User: What surface does the binder cover on this target, a cyclin N-terminal domain-containing protein from Nostocales?
Target: MDNALEKLIKQLHSIRLPNNVANEIIKLGKDVYDYLLVKIDDPSLSEYQIINLLRILYQMRYHNIQDFIKKVFLFTQDERINVRSTASLLAICLFKTSLYLKKEFNELNNMPLYQERLIQLLDNSLAMGLHQTIRQQVETFIEDKI
Starting binder, 76 residues: DEEDEISEEENKKIIKMYKKKKKRLKKKLKALLKYYKENKGKMTDEQKKKVIKLMMKLAHKIGDAYFEILYRKFRQ

The two are predicted to dock like this:
């Protein structure tokens, strides 16, 4: 299991996320999700391995999303523009997804606790520089929340 | 990586597919939310948990579609 998983992670070095590799990792289930939340901090991982793991973790995101949100927030400040841009988009998607239920179920929505911190982090990621397309999404998001 | 170079036309088709999926899932979530609001007074705690779980699952899939739309525009 761990040997097979390490071989799959090695295949994530490409610019595009290989769908067959992603599907194999996702099939391994919840225990792999928890492992990958820790593994993504491994300093030996390349830029594209981190980006592809973030995308896989986003597809997998089970009920315990607090740890994933913390990880995404950390990567919004990454020195590498493509990691920072991907994490910033993921953070916006996570927040907007929680908003679909906010108006209807205030008692179920904990995301307001993170809103001000998210805006601060995105403002800083914008100042550090973002890919042009993601920059526009972040600017629009921040403007809507002021 | 040589695995799969998706043409711009193919990528636009995939974006359109996710836009349609997002729209359909939003309608489903709105309907389920209305059902929950109208019936929660008659539900047990276990029934509420099951409906909430389904709504969270739908919100999850909407977020997946939203991410794919924006990310694919970024990587075109």
């Amino acid at each position: 299991m761990d040997n097979a998983l390490e071989k799959l992670i090695k295949q994530l070095h490409s610019i595009r996320l290989p769908n067959n590799v992603a599907n194999e990792i996702i099939k391994l289930g919840k225990d792999v999700y928890d492992y990958l939340l820790v593994k993504i901090d491994d300093p030996s991982l390349s830029e594209y391995q981190i980006i592809n793991l973030l995308r896989i973790l986003y597809q997998m995101r089970y009920h315990n999303i607090q740890d994933f949100i913390k990880k995404v927030f950390l990567f919004t400040q990454d020195e590498r523009i493509n990691v920072r841009s991907t994490a910033s988009l993921l953070a916006i998607c996570l927040f907007k997804t929680s908003l679909y239920l906010k108006k209807e179920f205030n008692e179920l929505n904990n995301m307001p606790l993170y809103q001000e911190r998210l805006i601060q982090l995105l403002d800083n990621s914008l100042a550090m520089g973002l890919h042009q397309t993601i920059r526009q999404q972040v600017e629009t998001f921040i403007e809507d929340k002021i | 990586d040589e695995e799969d170079e998706i043409s711009e036309e193919e990528n636009k088709k995939i974006i359109k597919m996710y836009k349609k999926k997002k729209k359909r899932l939003k309608k489903k979530l709105k309907a389920l939310l209305k059902y929950y609001k109208e019936n929660k007074g008659k539900m047990t705690d276990e029934q509420k948990k099951k409906v909430i779980k389904l709504m969270m699952k739908l919100a999850h899939k909407i977020g997946d579609a939203y991410f794919e739309i924006l990310y694919r525009k970024f990587r075109q």

Reply: It covers several helices and adjoining loops, mainly with its own second helix. The surface mixes nonpolar target residues, such as Leu89, Leu90 and Ile134, with charged ones, such as Arg55 and Arg61. All structures and binding effects here come from computation, not measurement.

User: Take each mutant against the template, meaning the best design so far. I'm worried F67K might wreck binding. Should I be?

Reply: Yes, binding is predicted to worsen. Phe67, on the second helix, rests against target Arg55, Tyr58, Leu89, Leu90 and Cys93. The lysine mutant has no reliable placement, plausibly because a positive charge suits neither the leucines nor the arginine.

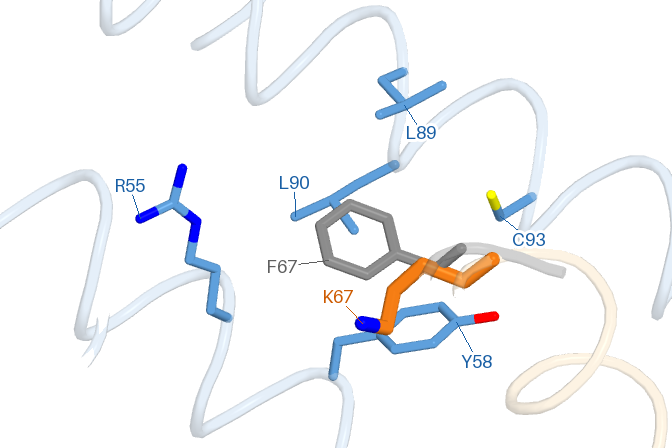
F67K near target Arg55, Tyr58 and Leu89, with the old side chain gray, the new one orange and target residues blue. In every panel, a dashed line is a polar contact in that particular model; the text follows the consensus of the predictions, so the two can differ.

User: Where does F74M stand relative to the template?

Reply: Ahead in predicted binding, so it becomes the template. Near the second helix's end, Phe74 touches target His131, Thr133 and Ile134. Methionine keeps His131 and Ile134, while binder Phe67 and Tyr71 gain target Thr86, and Tyr71 trades Leu89 for Ile51. A flexible side chain may let the helix settle better.

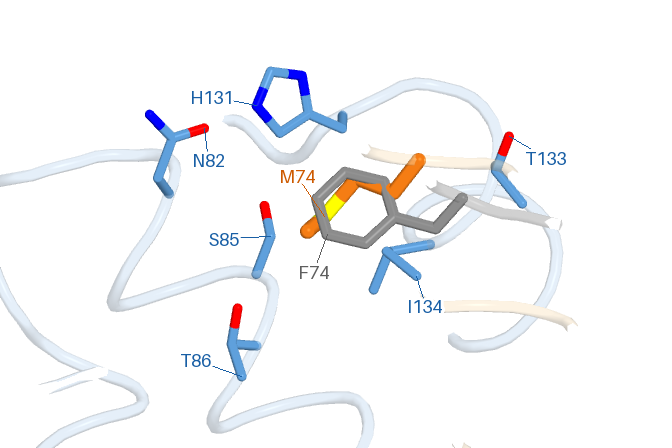
F74M beside target His131, Thr133 and Ile134.

User: Is the mutant with H60E, G63L and L70H predicted to bind more strongly?

Reply: No, it appears to bind more weakly. Glu60 forms a salt bridge with target Arg61, and Leu63 meets target Tyr58 and Cys93. However, the binder shifts, His70 trades leucine's contacts with target Leu89 and Gln137 for His131, Thr133 and Ile134, and Phe67 loses target Cys93. No single swap can be blamed.

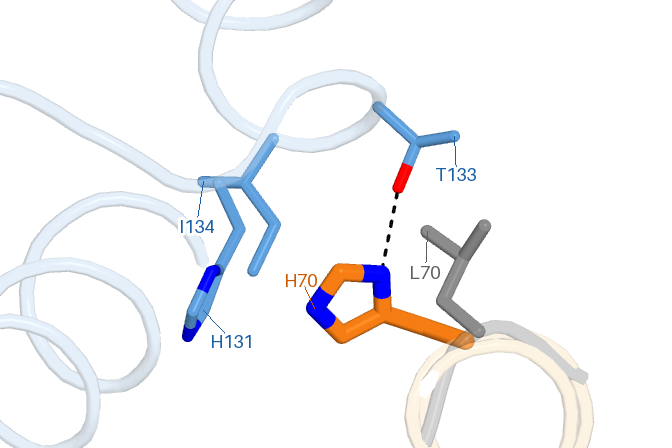
L70H near target His131, Thr133 and Ile134, with the old binder laid onto the new pose.

User: Is the D64E mutant a stronger binder?

Reply: No, it is predicted to bind about as well, and the template stays. Midway along the second helix, Asp64 pairs with target Arg61. The longer glutamate lies against target Tyr58 and Gln59 instead, apparently an even trade.

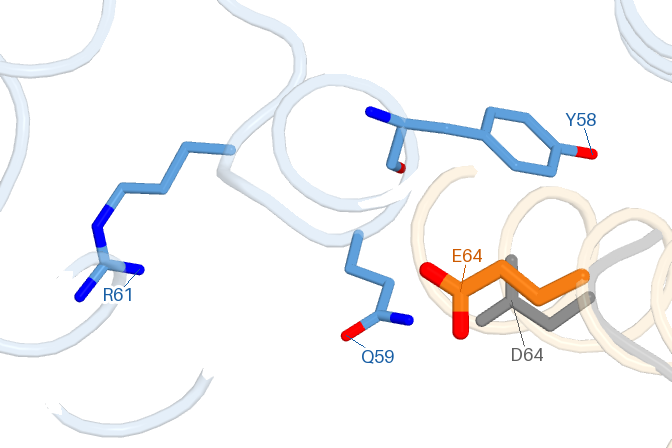
D64E with target Tyr58, Gln59 and Arg61.

User: Will the target be bound less tightly after R75E?

Reply: Yes, less tightly, by prediction. Arg75, at the binder's tip, leans on target Ile15. Glutamate gives that up for a salt bridge with target Arg16, which also ends up near binder Arg72. The lost packing and neighboring positive charges may outweigh the bridge.

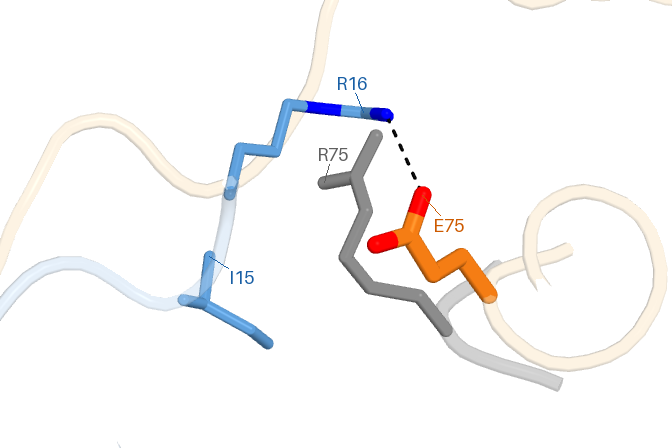
R75E beside target Ile15 and Arg16.

User: Say what L33K, G63R and K73R together do to the interaction.

Reply: They loosen it greatly in the prediction, leaving no dependable pose. In the template, Leu33 grazes target Tyr100, Gly63 sits by target Tyr58 and Cys93, and Lys73 touches target Thr133. Extra positive charge may suit this arginine-bearing surface poorly, but the swaps can't be separated.

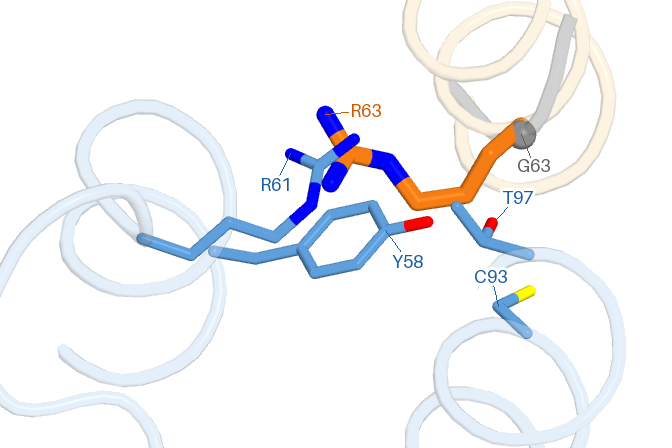
G63R near target Tyr58, Arg61 and Cys93, with the mutant laid onto the template's pose.

User: Should I worry about E68M?

Reply: Yes, predicted binding is far worse, and the binder's placement becomes uncertain. Glu68, on the second helix, forms a salt bridge with target Arg55. Neutral methionine cannot, which suggests this charge pair anchors the helix.

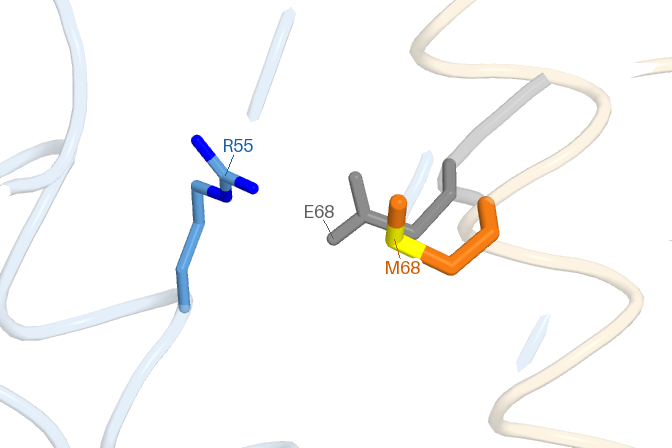
E68M beside target Arg55.

User: Where does M56H stand against the template?

Reply: Level in predicted binding, so it isn't kept. Methionine and histidine both touch target Leu101 from early in the second helix, so this contact seems undemanding.

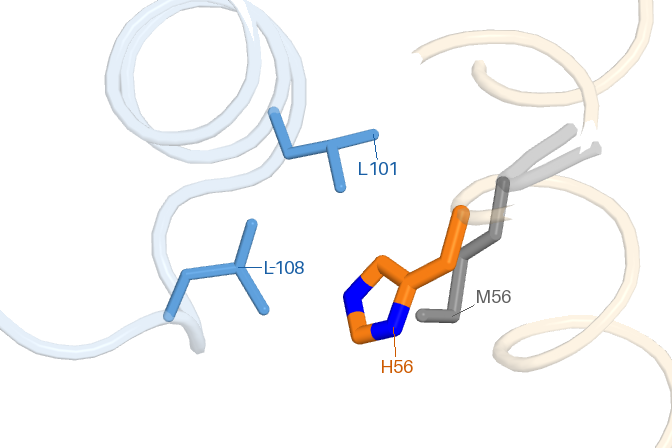
M56H near target Leu101 and Leu108.

User: Is M74S predicted to bind more strongly?

Reply: No, it appears weaker, with no convincing pose. Small, polar serine probably cannot replace methionine's packing against target His131 and Ile134.

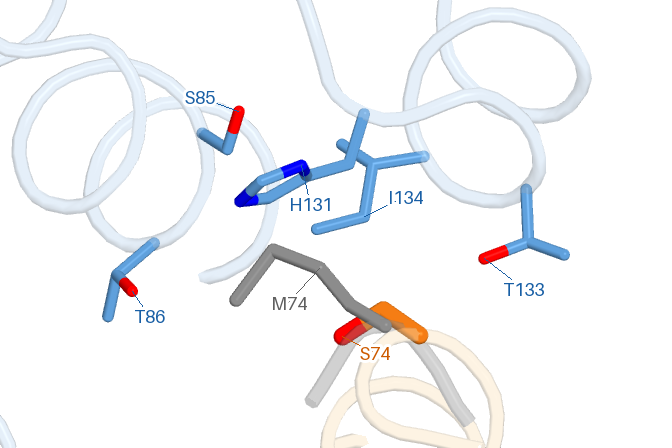
M74S near target His131 and Ile134.

User: Is the L29F mutant a stronger binder?

Reply: Yes, it is predicted to be stronger and becomes the template. Both residues reach from the first helix to target Tyr100. The partner is unchanged, but a phenyl ring may offer the tyrosine a broader surface.

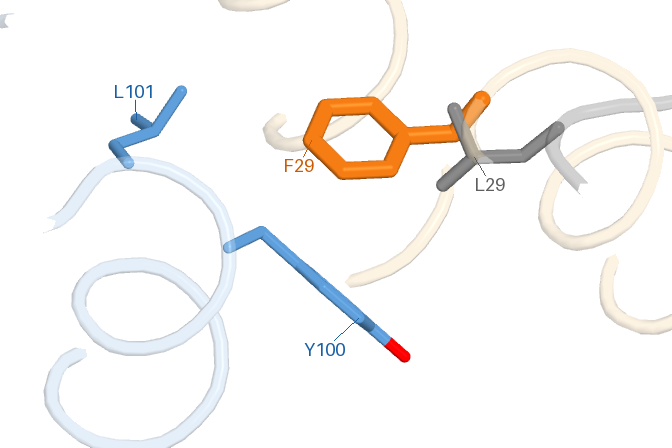
L29F by target Tyr100 and Leu101.

User: Will the target be held less tightly after Y66L?

Reply: Yes, the computed grip weakens. From the second helix, Tyr66 contacts target Cys93 and Lys96 and hydrogen-bonds to Gln137. Leucine keeps the first two but has no hydroxyl for that bond, the likely cost.

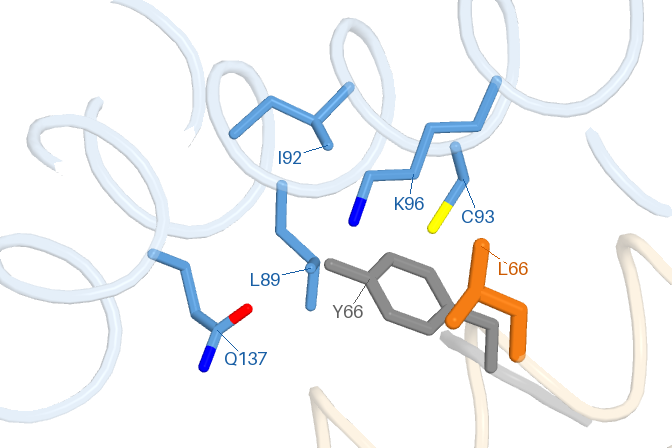
Y66L with target Cys93, Lys96 and Gln137.

User: Say what G63M does to the interaction.

Reply: It tightens the modelled interaction and joins the template. Gly63 offers only a backbone hydrogen bond to target Tyr58. Methionine loses that but reaches target Lys96 and Thr97, probably filling space that glycine leaves empty.

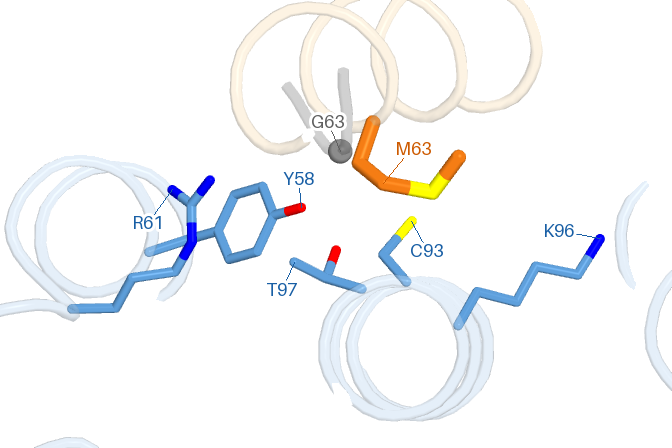
G63M among target Tyr58, Lys96 and Thr97.

User: I'm worried that combining D64E, R72N and R75V might wreck binding. Should I be?

Reply: No, it should enhance it, and all three carry forward. Glu64 trades target Arg61 for Tyr58. Arg72 sits near target Arg16 and Arg55, whereas neutral Asn72 hydrogen-bonds to Arg16. Val75 keeps target Ile15, and the binder's loop residue Asp4 now bonds to the backbone of Ile15 and Arg16. D64E alone made little difference earlier, so relief of charge repulsion is a plausible cause, though neither arginine swap is isolated.

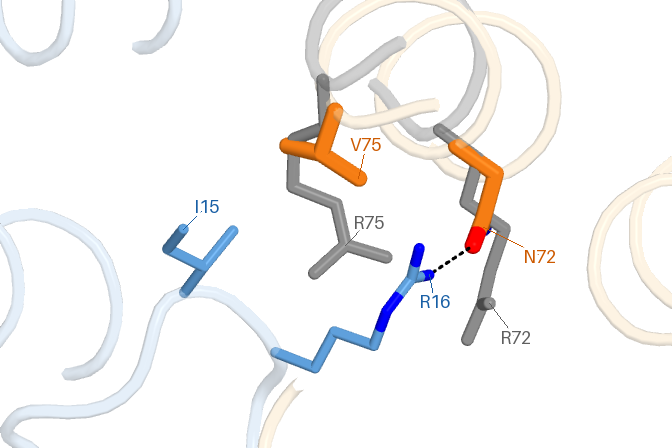
R75V and R72N beside target Ile15 and Arg16.

User: Where does M63Q stand?

Reply: Level with the template in the prediction, so methionine stays. Glutamine keeps target Cys93, Lys96 and Thr97, losing only Tyr100. Similar reach may matter more here than polarity.

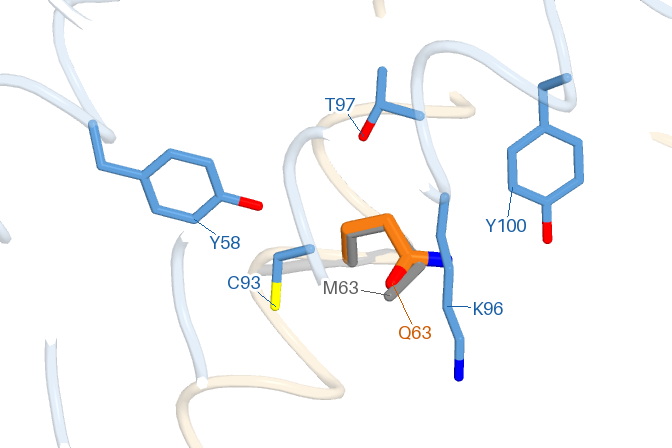
M63Q among target Cys93, Lys96, Thr97 and Tyr100.

User: Is K53Y predicted to bind more strongly?

Reply: No, it appears comparable and isn't adopted. Neither side chain at this second-helix position makes lasting contact with the target.

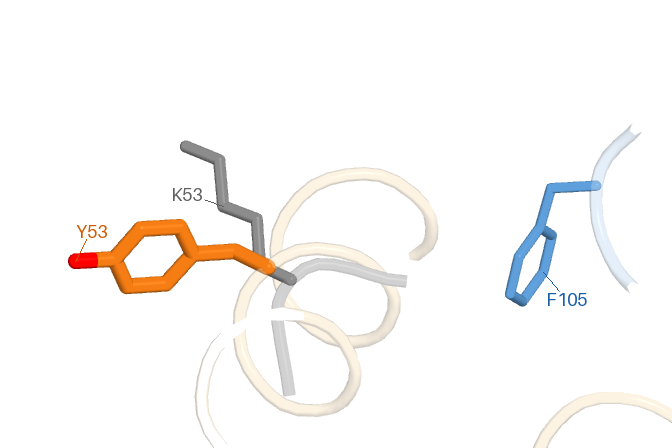
K53Y with target Phe105.

User: Is the M74Y mutant a stronger binder?

Reply: No, it is predicted to be weaker. Tyrosine still touches target His131 but loses Ile134 and methionine's backbone hydrogen bond to His131. As with phenylalanine, a rigid ring seems to fit less well.

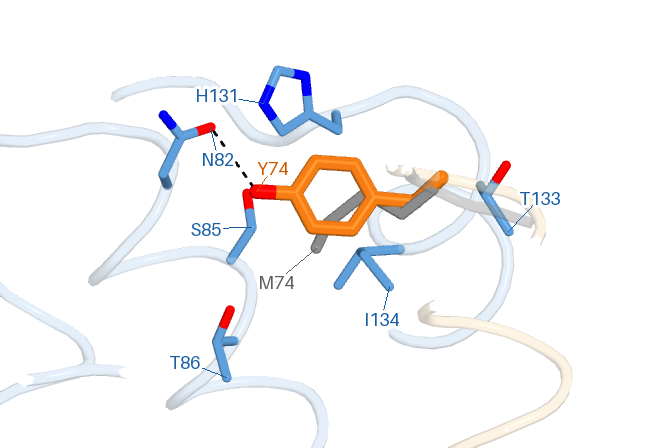
M74Y near target His131 and Ile134.

User: Will the target be bound less tightly after K26E?

Reply: No, about equally tightly in the model, so the template stands. Either residue only brushes target Tyr100 from the first helix, which probably explains why reversing the charge matters so little.

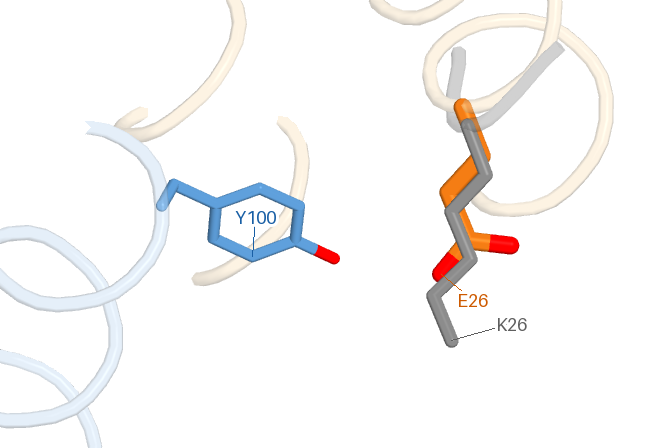
K26E near target Tyr100.

User: Say what F29A, I52V and M55I together do.

Reply: Nothing notable; the predicted interaction holds, and the template is unchanged. Ala29 loses target Tyr100. Val52 keeps target Phe105, which binder Ile55 and Leu33 now also touch. Those gains may offset the lost ring, so this doesn't show that Phe29 is dispensable.

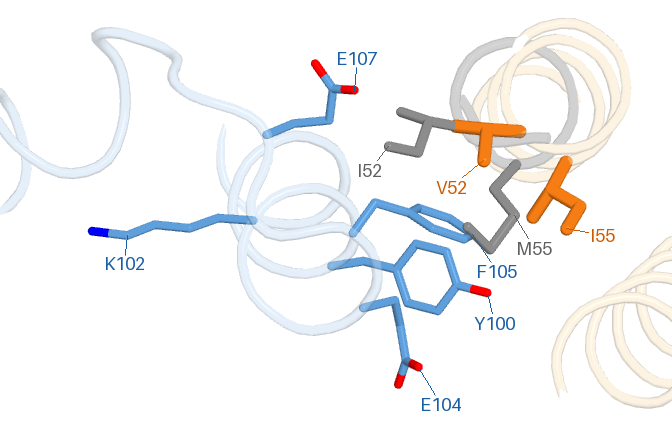
I52V and M55I near target Tyr100 and Phe105.

User: Which design comes out best overall?

Reply: The one carrying L29F, G63M, D64E, R72N, M74M's parent swap F74M, and R75V, predicted to bind far better than the start, with a confidently modelled interface.
Final binder: DEEDEISEEENKKIIKMYKKKKKRLKKKFKALLKYYKENKGKMTDEQKKKVIKLMMKLAHKIMEAYFEILYNKMVQ

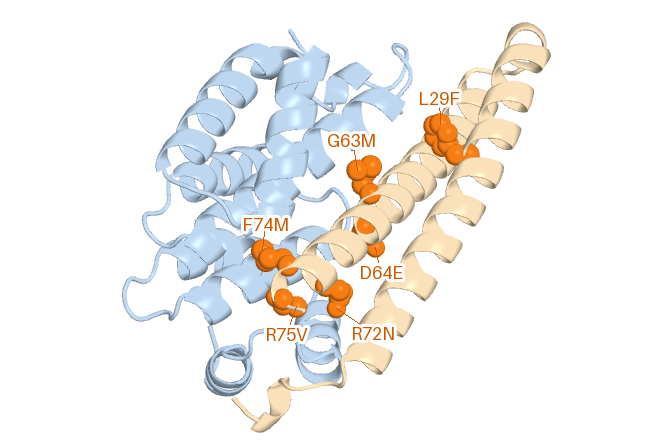
The final complex, with the target pale blue, the binder pale orange and side chains that differ from the start as orange spheres.

User: What does this target want from a binder?

Reply: The predictions favor an interface carried by the second helix: Phe67 against target Leu89 and Leu90, acidic Glu68 paired with target Arg55, and Tyr66 bonding to target Gln137. They favor flexible, nonpolar methionine at binder position 74, a long neutral side chain such as methionine or glutamine at 63, and phenylalanine over leucine at 29, facing target Tyr100. Neutral Asn72 and Val75, as part of a combined change, suit the target's Ile15 and Arg16 loop. Binder positions 26, 53 and 56 tolerate the swaps tried.

The predictions argue against lysine at 67, losing the acid at 68, leucine at 66, serine or a ring at 74, and glutamate at 75, even though it gains a salt bridge.